# Shaping a minibinder against a DUF4376 domain-containing protein

The starting design is a 65-residue minibinder that rests two helices against a DUF4376 domain-containing protein from Pasteurellaceae. Every structure and outcome here comes from prediction, and none from measurement.

Target: MAIYYKDGFYNNAYGGFVPESAVEISEEKYVELLEGQANGKRIVTDKNGHPVLADPPQVSIEIQRAEIRTKINAKRDECVDGGAYVPLIDKWVDSDEKGRATLVEIKADFDLNGKDNTYTLICADNTAKTINYEEFKAVWDAVKTLKEQMFENAYMHKILLEQAEDPKDYDWSIGWSKTYKESLNAN

Starting binder: QLSEKKIYEAIQMIDLYLSIHNGYIPKKRVLSVGVDDEFADKLLDYLEKNGGNFDIEEFAKIILQ

Structure prediction before any mutation:
């Protein structure tokens, strides 16, 4: 069976069409090309019309760093917005922009009307929890600390990314807080 | 429990944190980087013995033995 190449593979078994300028390749070469393609190489045509393996196009180091920084910022925001566990009340609370704004409103109410009040908080699992001032402080501290730590973690990863000789090999997976959604999966 | 690669990255993060925070890191912050209690205890013991100075290669040998 003869195998031919012109921007694709052809054979003439069973009366198949072969382009006029296609080049003949060995079965060994054909297998080599398919194995290379399966391993992430590209099949390209050389100046003589023969198929050869090439590496995929490379992006500049600066572009690679920018793409990774974008992913780091997205992970940071996912963690910041993804809920905070508050051990004192054994609940996850919303830590997104709306959740943080609600905590500011509750703080203002305690400041204006005194610490003897209580507040009913809607937790991440959609249950209502009546909290006193001490429980509120624990919620406030958990949400505040989450944001601060995730922004610092992202900052540190970006510094180390800039120092990495090969940005593709930089592992930025550590230091992120678990989100409420992730907590619903088995640990 | 972490792979060797992840342990090394944790050590680099801790080195940077210590640089930013004048050689101080609380245990709770060490754990939040994703390491276990044994790692954190060894780190804090190392820092106490070395006056807050941190050598990445030296500490990596302690952890990876």
């Amino acid at each position: 069976m003869a195998i031919y190449y012109k921007d694709g593979f052809y054979n003439n078994a069973y009366g198949g069409f072969v382009p006029e300028s296609a080049v003949e390749i060995s079965e060994e070469k054909y297998v080599e090309l398919l194995e290379g393609q399966a391993n992430g190489k590209r099949i390209v045509t050389d100046k003589n019309g023969h198929p050869v393996l090439a590496d995929p196009p490379q992006v500049s180091i600066e572009i690679q760093r920018a793409e990774i920084r974008t992913k780091i910022n997205a992970k940071r925001d996912e963690c910041v917005d993804g809920g905070a566990y508050v051990p004192l009340i054994d609940k996850w609370v919303d830590s997104d922009e709306k959740g943080r704004a609600t905590l500011v409103e509750i703080k203002a109410d305690f400041d204006l009307n005194g610490k003897d009040n209580t507040y009913t908080l809607i937790c991440a699992d959609n249950t209502a929890k009546t909290i006193n001032y001490e429980e509120f402080k624990a919620v406030w501290d958990a949400v505040k600390t989450l944001k601060e730590q995730m922004f610092e973690n992202a900052y540190m990863h970006k510094i180390l990314l800039e120092q990495a000789e090969d940005p593709k090999d930089y592992d930025w997976s550590i230091g992120w807080s678990k989100t409420y959604k992730e907590s619903l999966n088995a640990n | 429990q972490l792979s060797e690669k992840k342990i090394y990255e944790a050590i680099q993060m801790i080195d940077l944190y210590l640089s930013i925070h004048n050689g101080y890191i609380p245990k709770k912050r060490v754990l939040s980087v994703g390491v276990d209690d044994e790692f954190a205890d060894k780190l804090l013991d190392y820092l106490e013995k070395n006056g807050g100075n941190f050598d990445i290669e030296e500490f990596a040998k302690i952890i990876l033995q």

On binder helix 1, M13, L16, Y17 and I20 cover a helical patch around target Y155, M156, I159 and L160. H21 hydrogen-bonds to target E152, and E9 meets target loop residues D171 and I174. On helix 2, R29 lies against target Q149 and forms a salt bridge with E152, while V33 sits by the loop.

Throughout, positions up to 65 are the binder's and higher numbers are the target's. Each variant is built from the baseline, the best design so far.

## Helix 2 at the target loop, and its helix 1 neighbors

V33→F replaces a valine that touches target I174 and shares a backbone hydrogen bond with G175. The resulting binder is predicted to grip the target far more firmly than the start, and it becomes the baseline. F33 lies against M156 and G175, so its ring probably fills space between the target's helix and loop that valine cannot reach.

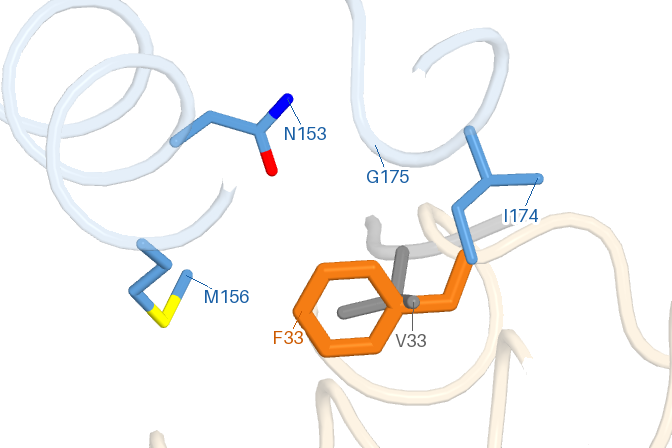
V33→F, with the old side chain gray, the new one orange, and target N153, M156, I174 and G175 blue. In every panel, a dashed line is a polar contact in that particular model; the text follows the consensus of the predictions, so the two can differ.

F33→G removes the ring that meets M156 and G175. In the prediction, this makes for a far worse binder. Glycine only grazes I174 and G175, presumably leaving that space empty, and a new hydrogen bond from binder K5 to the backbone of target D169 does not make up the loss.

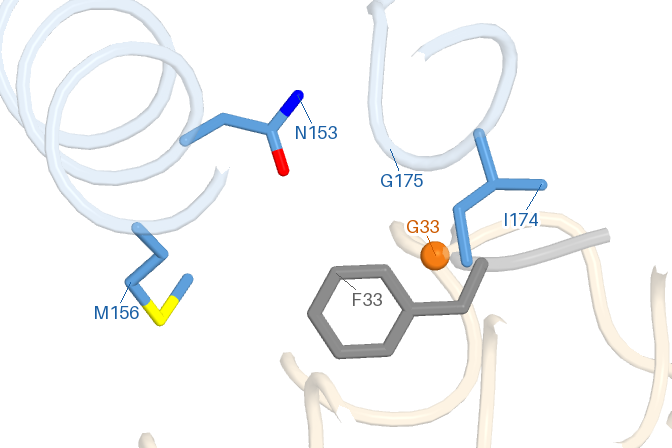
F33→G beside target N153, M156, I174 and G175.

H21→R/F33→M changes both the histidine bonded to E152 and the ring against M156 and G175. I'd call it a heavy loser for predicted binding. R21 forms a salt bridge with E152, but M33 only brushes the loop. Flexible methionine may be a poor substitute for a flat ring, though the two mutations' effects are not separated.

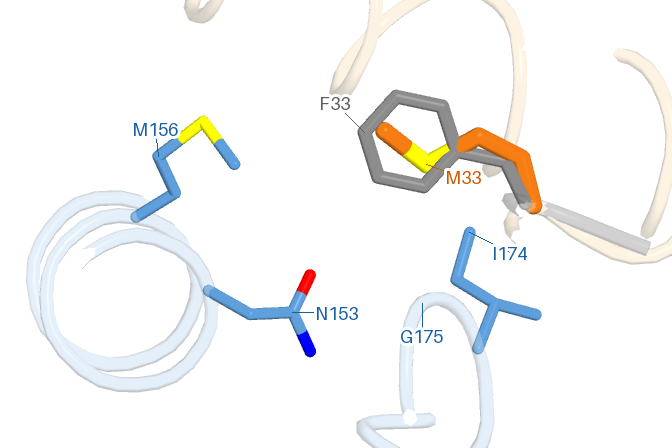
F33→M beside target N153, M156, I174 and G175.

Q12→L/Y17→R replaces a glutamine that skims L160 and a tyrosine resting on E152 and M156. It likely ties the baseline on computed binding, and neither mutation is kept. L12 remains peripheral, while R17 retains M156 and forms a salt bridge with E152, perhaps trading ring contact for a comparable charge interaction.

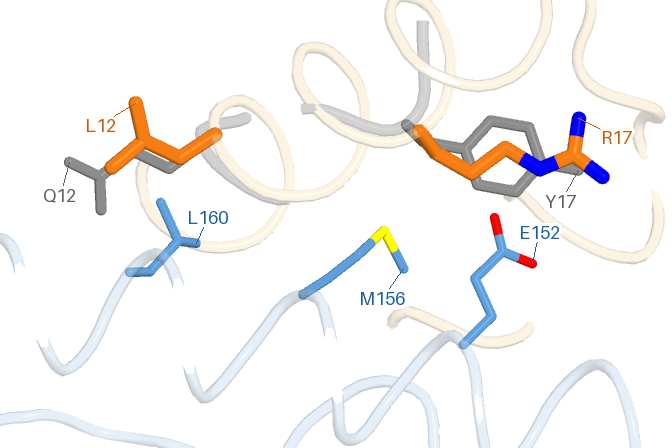
Q12→L/Y17→R with target E152, M156 and L160.

F33→Q puts a polar amide where the ring meets M156 and G175. This yields a much looser binder in the model. Q33 makes only faint contact with N153, I174 and G175, and an amide is probably ill suited to covering a nonpolar methionine.

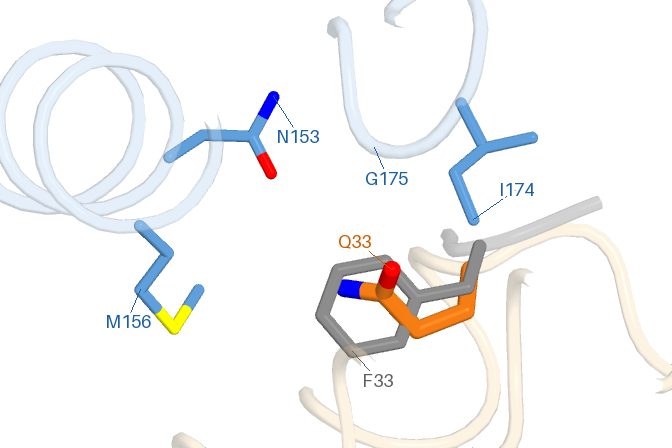
F33→Q near target N153, M156, I174 and G175.

F33→S exchanges the same ring for a small hydroxyl side chain. Its predicted standing is far below the baseline. Serine scarcely reaches I174 and G175 and appears too short to reach M156.

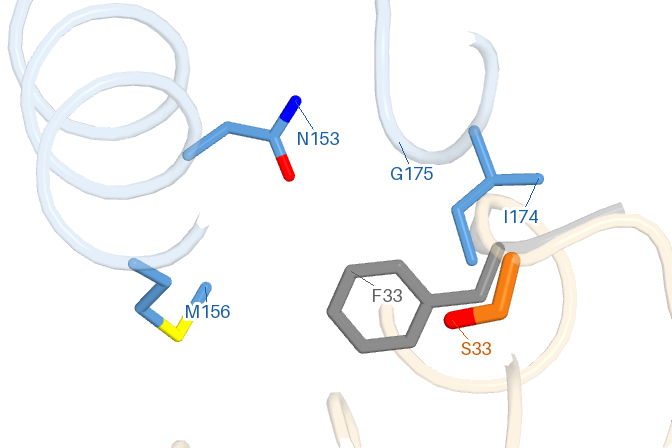
F33→S near target N153, M156, I174 and G175.

H21→R/F33→V alters the hydrogen-bond partner of E152 and returns the ring on M156 and G175 to valine. This binder is expected to grip far less firmly than the baseline. It cannot be placed reliably on the target, so contacts offer no explanation, although valine has already ranked well below phenylalanine here.

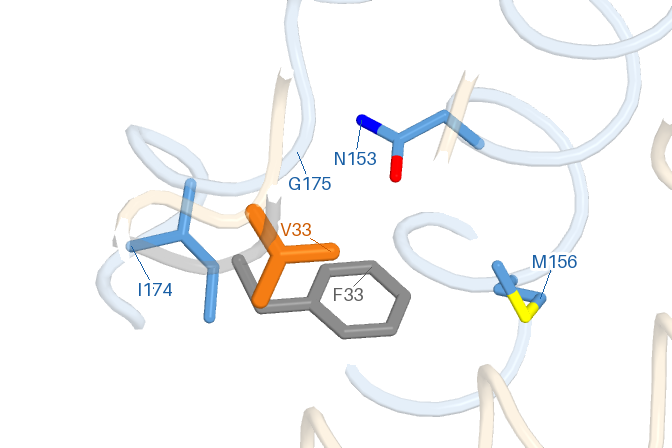
F33→V, overlaid on the earlier design's pose, with target N153, M156, I174 and G175.

A10→G/R29→K changes an alanine that grazes I174 and an arginine that, in this baseline, lies along Q149 and hydrogen-bonds to N153 and the backbones of Q149 and G175. The pair makes for a worse predicted binder. G10 still grazes I174, while K29 keeps only a trace of contact with Q149. Lysine may be unable to reproduce arginine's spread of hydrogen bonds, but glycine could also destabilize helix 1.

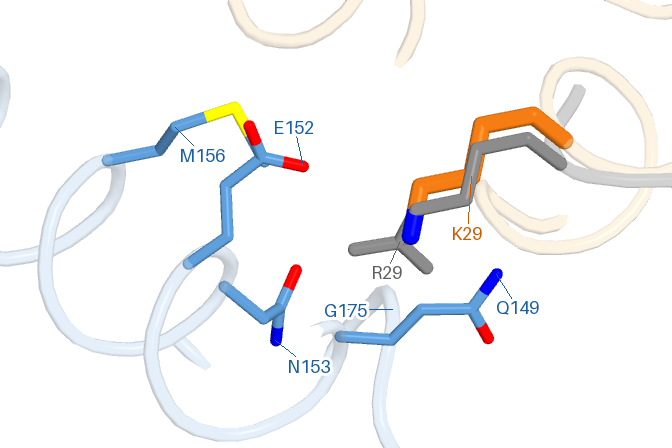
R29→K among target Q149, E152, N153, M156 and G175.

F33→H sets a smaller, more polar ring in place of the one on M156 and G175. On the prediction, I'd call it a loser by a wide margin. H33 touches N153, I174 and G175 only lightly, which suggests that aromatic character alone is insufficient and that size and a nonpolar face matter.

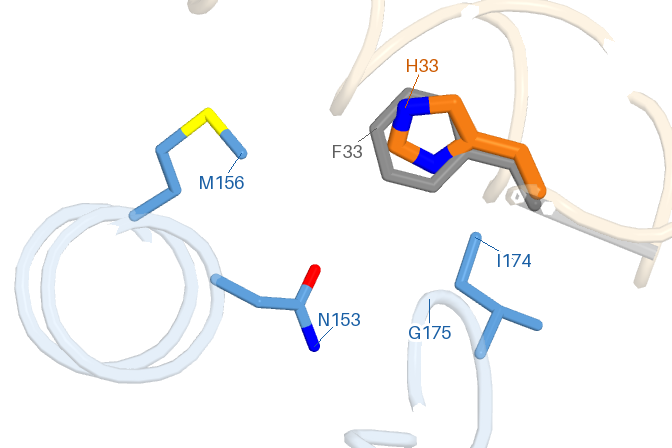
F33→H beside target N153, M156, I174 and G175.

## Along the face of helix 1

I20→K introduces a charge where isoleucine rests on target Y155 and M156. Against the baseline, it likely loses on modelled binding. K20 merely skims Y155 and I159, and its flexible, charged chain probably covers this nonpolar surface less well.

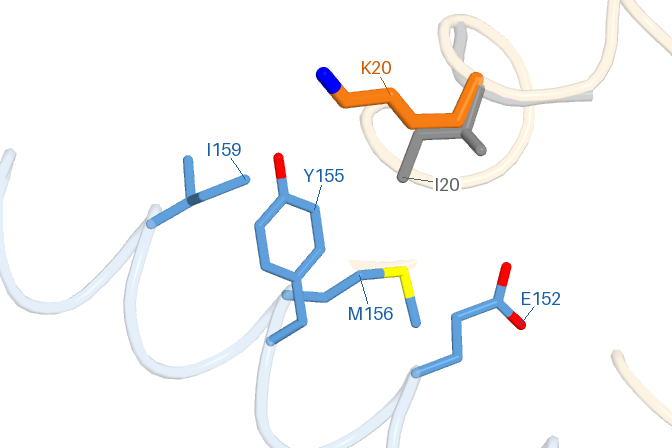
I20→K with target E152, Y155, M156 and I159.

A10→I/L16→V enlarges the alanine at the edge of I174 and shortens the leucine on M156, I159 and L160. Together they yield a tighter predicted binder, which becomes the baseline. I10 now presses against I174, and V16 keeps leucine's partners. Binder K6 also gains contact with I174, and Q12 with L160. Better coverage of I174 is a plausible reason, but neither mutation is tested alone.

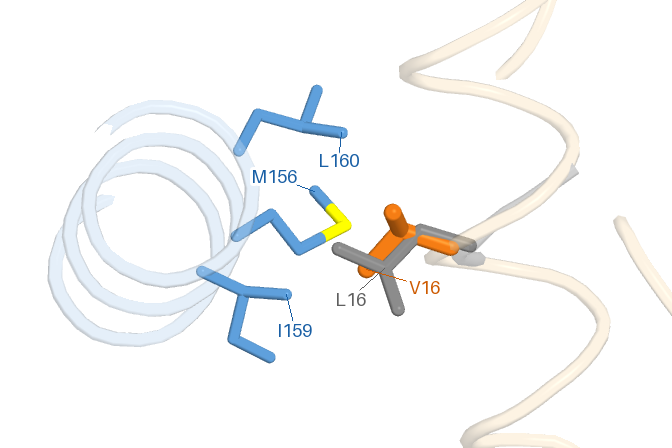
L16→V against target M156, I159 and L160.

E9→D shortens an acidic side chain that lies against target D171, itself acidic. The variant is predicted to outperform the baseline and takes its place. D9 remains near the like charge but no longer presses against it, and binder R29 gains contact with Q149. The shorter chain may ease repulsion without eliminating it.

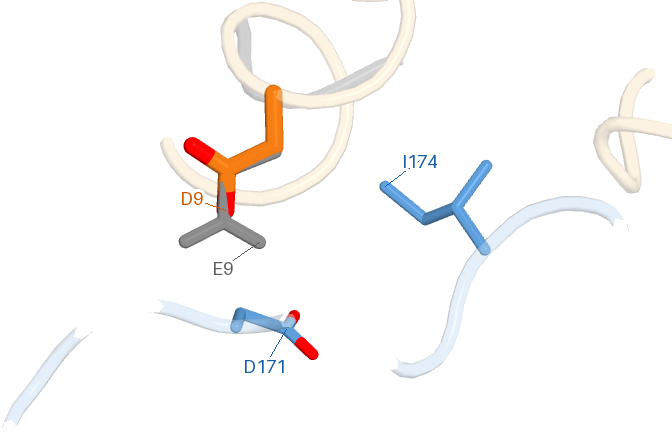
E9→D beside target D171 and I174.

## Where both helices meet the target

The baseline now carries D9, I10, V16 and F33. I20→Q/R29→S replaces the isoleucine on Y155 and M156 and the arginine that touches Q149 and hydrogen-bonds to N153. The computed grip is far less firm. Q20 only brushes Y155 and I159, and S29 has no consistent partner, so the loss may reflect both changes.

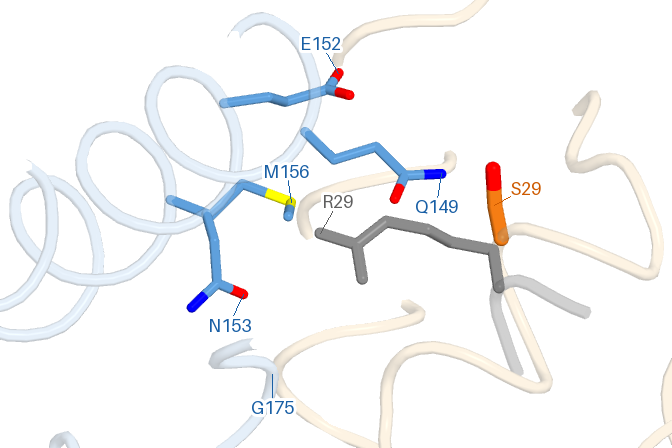
R29→S with target Q149, E152, N153, M156 and G175.

F33→Y adds a hydroxyl to the ring, which now contacts M156, I174 and G175. This makes for an essentially unchanged binder in the prediction, and F33 stays. Y33 keeps the loop contacts but not M156. Meanwhile R29 gains a hydrogen bond to the G175 backbone, and V16 loses I159. These shifts may offset each other, with either six-membered ring fitting well against the loop.

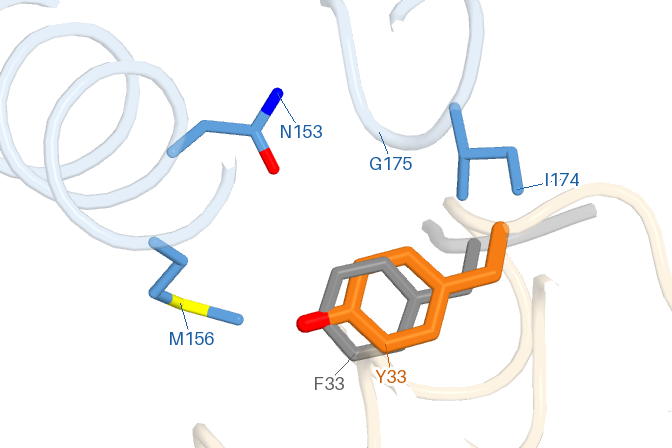
F33→Y beside target N153, M156, I174 and G175.

I10→H/R29→S changes the isoleucine on I174 and the arginine at Q149 and N153. I'd call it a loser for expected binding. H10 still meets I174, but S29 makes no lasting contact, K6 loses I174 and F33 loses G175. The drop is smaller than with I20→Q/R29→S, hinting that histidine at 10 is better tolerated than glutamine at 20.

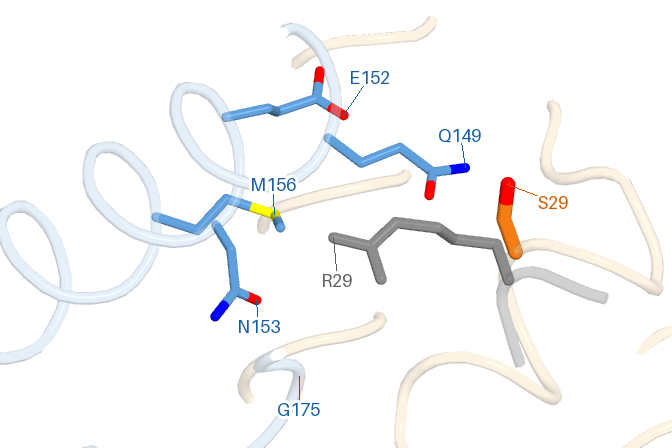
R29→S among target Q149, E152, N153, M156 and G175.

Q12→K/R29→Y replaces the glutamine on L160 and, again, the arginine at Q149 and N153. It likely loses to the baseline on predicted binding. K12 retains L160, and Y29 lies against Q149 and M156 without the N153 hydrogen bond. Binder M13 also loses contact with I174. Ring contact may not replace arginine's polar interactions, though K12 could share the blame.

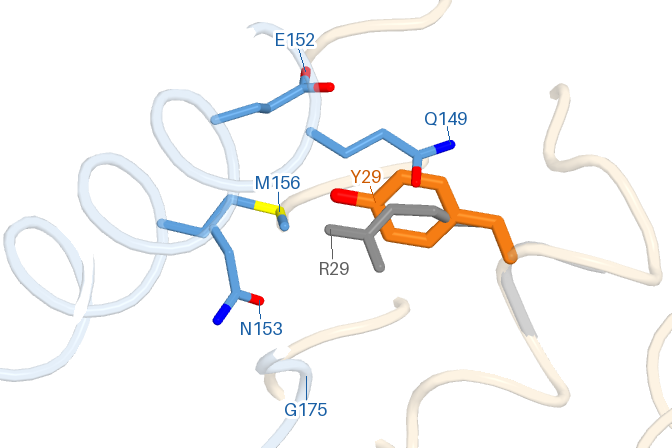
R29→Y with target Q149, E152, N153, M156 and G175.

V16→R/H21→M changes the valine on M156, I159 and L160 and the histidine that touches and hydrogen-bonds to E152. The pair yields a far looser modelled binder. Its placement is too uncertain to read contacts from. On chemical grounds, a bulky charge in a nonpolar patch and the loss of a hydrogen-bonding group could both be costly.

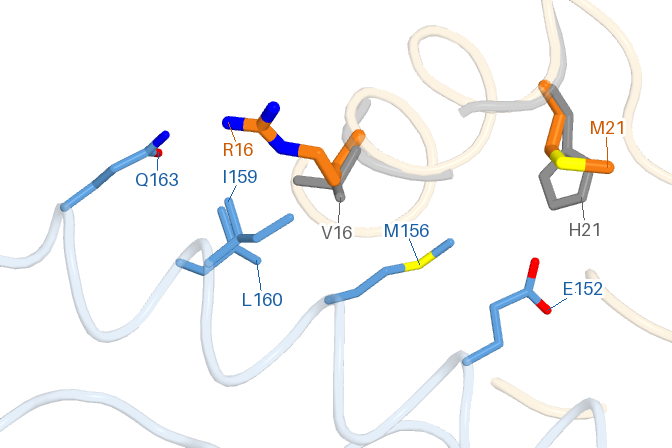
V16→R/H21→M with target E152, M156, I159, L160 and Q163.

I20→R/R29→P puts a charge at the contact with Y155 and M156 and a proline at the contact with Q149 and N153. It is predicted to underperform the baseline by a large margin. Again no dependable bound arrangement emerges. Arginine may suit the nonpolar surface poorly, and proline may distort helix 2.

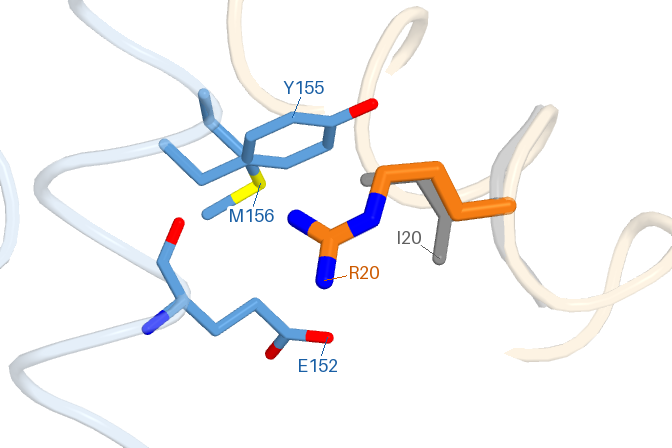
I20→R, overlaid on the earlier design's pose, with target E152, Y155 and M156.

## The whole interface

The best design overall carries E9→D/A10→I/L16→V/V33→F. It ranks far above the start, and its interface is predicted with confidence.

Final binder: QLSEKKIYDIIQMIDVYLSIHNGYIPKKRVLSFGVDDEFADKLLDYLEKNGGNFDIEEFAKIILQ

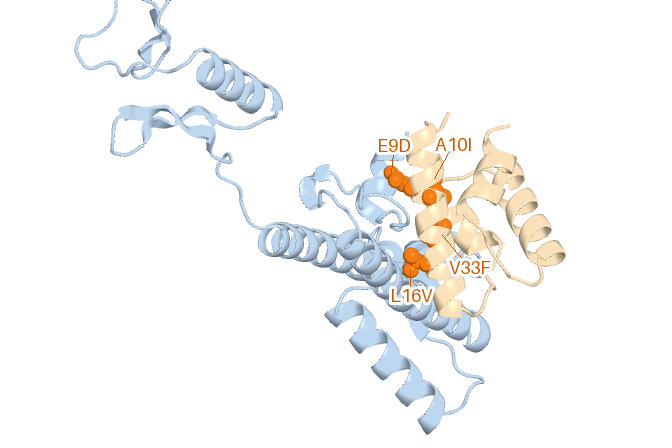
The final complex, with the target pale blue, the binder pale orange, and side chains that differ from the start as orange spheres.

The predictions favor a binder that covers target Y155, M156, I159 and L160 with nonpolar side chains, here M13, V16 and I20, and meets I174 with I10. The benefit of I10 and V16 is seen only as a pair. The clearest preference is for phenylalanine or tyrosine at binder position 33, against the target loop at I174 and G175.

Around this core, they favor arginine at 29 beside Q149 and N153, although it is only ever replaced alongside another mutation. Aspartate is preferred to glutamate at 9, near D171. Y17 and H21 flank E152, and arginine at 17 appears tolerated together with leucine at 12. The predictions argue against small or flexible side chains or histidine at 33 and against lysine at 20. With less certainty, they also discourage other polar or charged residues at 16 and 20, and glycine or proline within the contacting helices.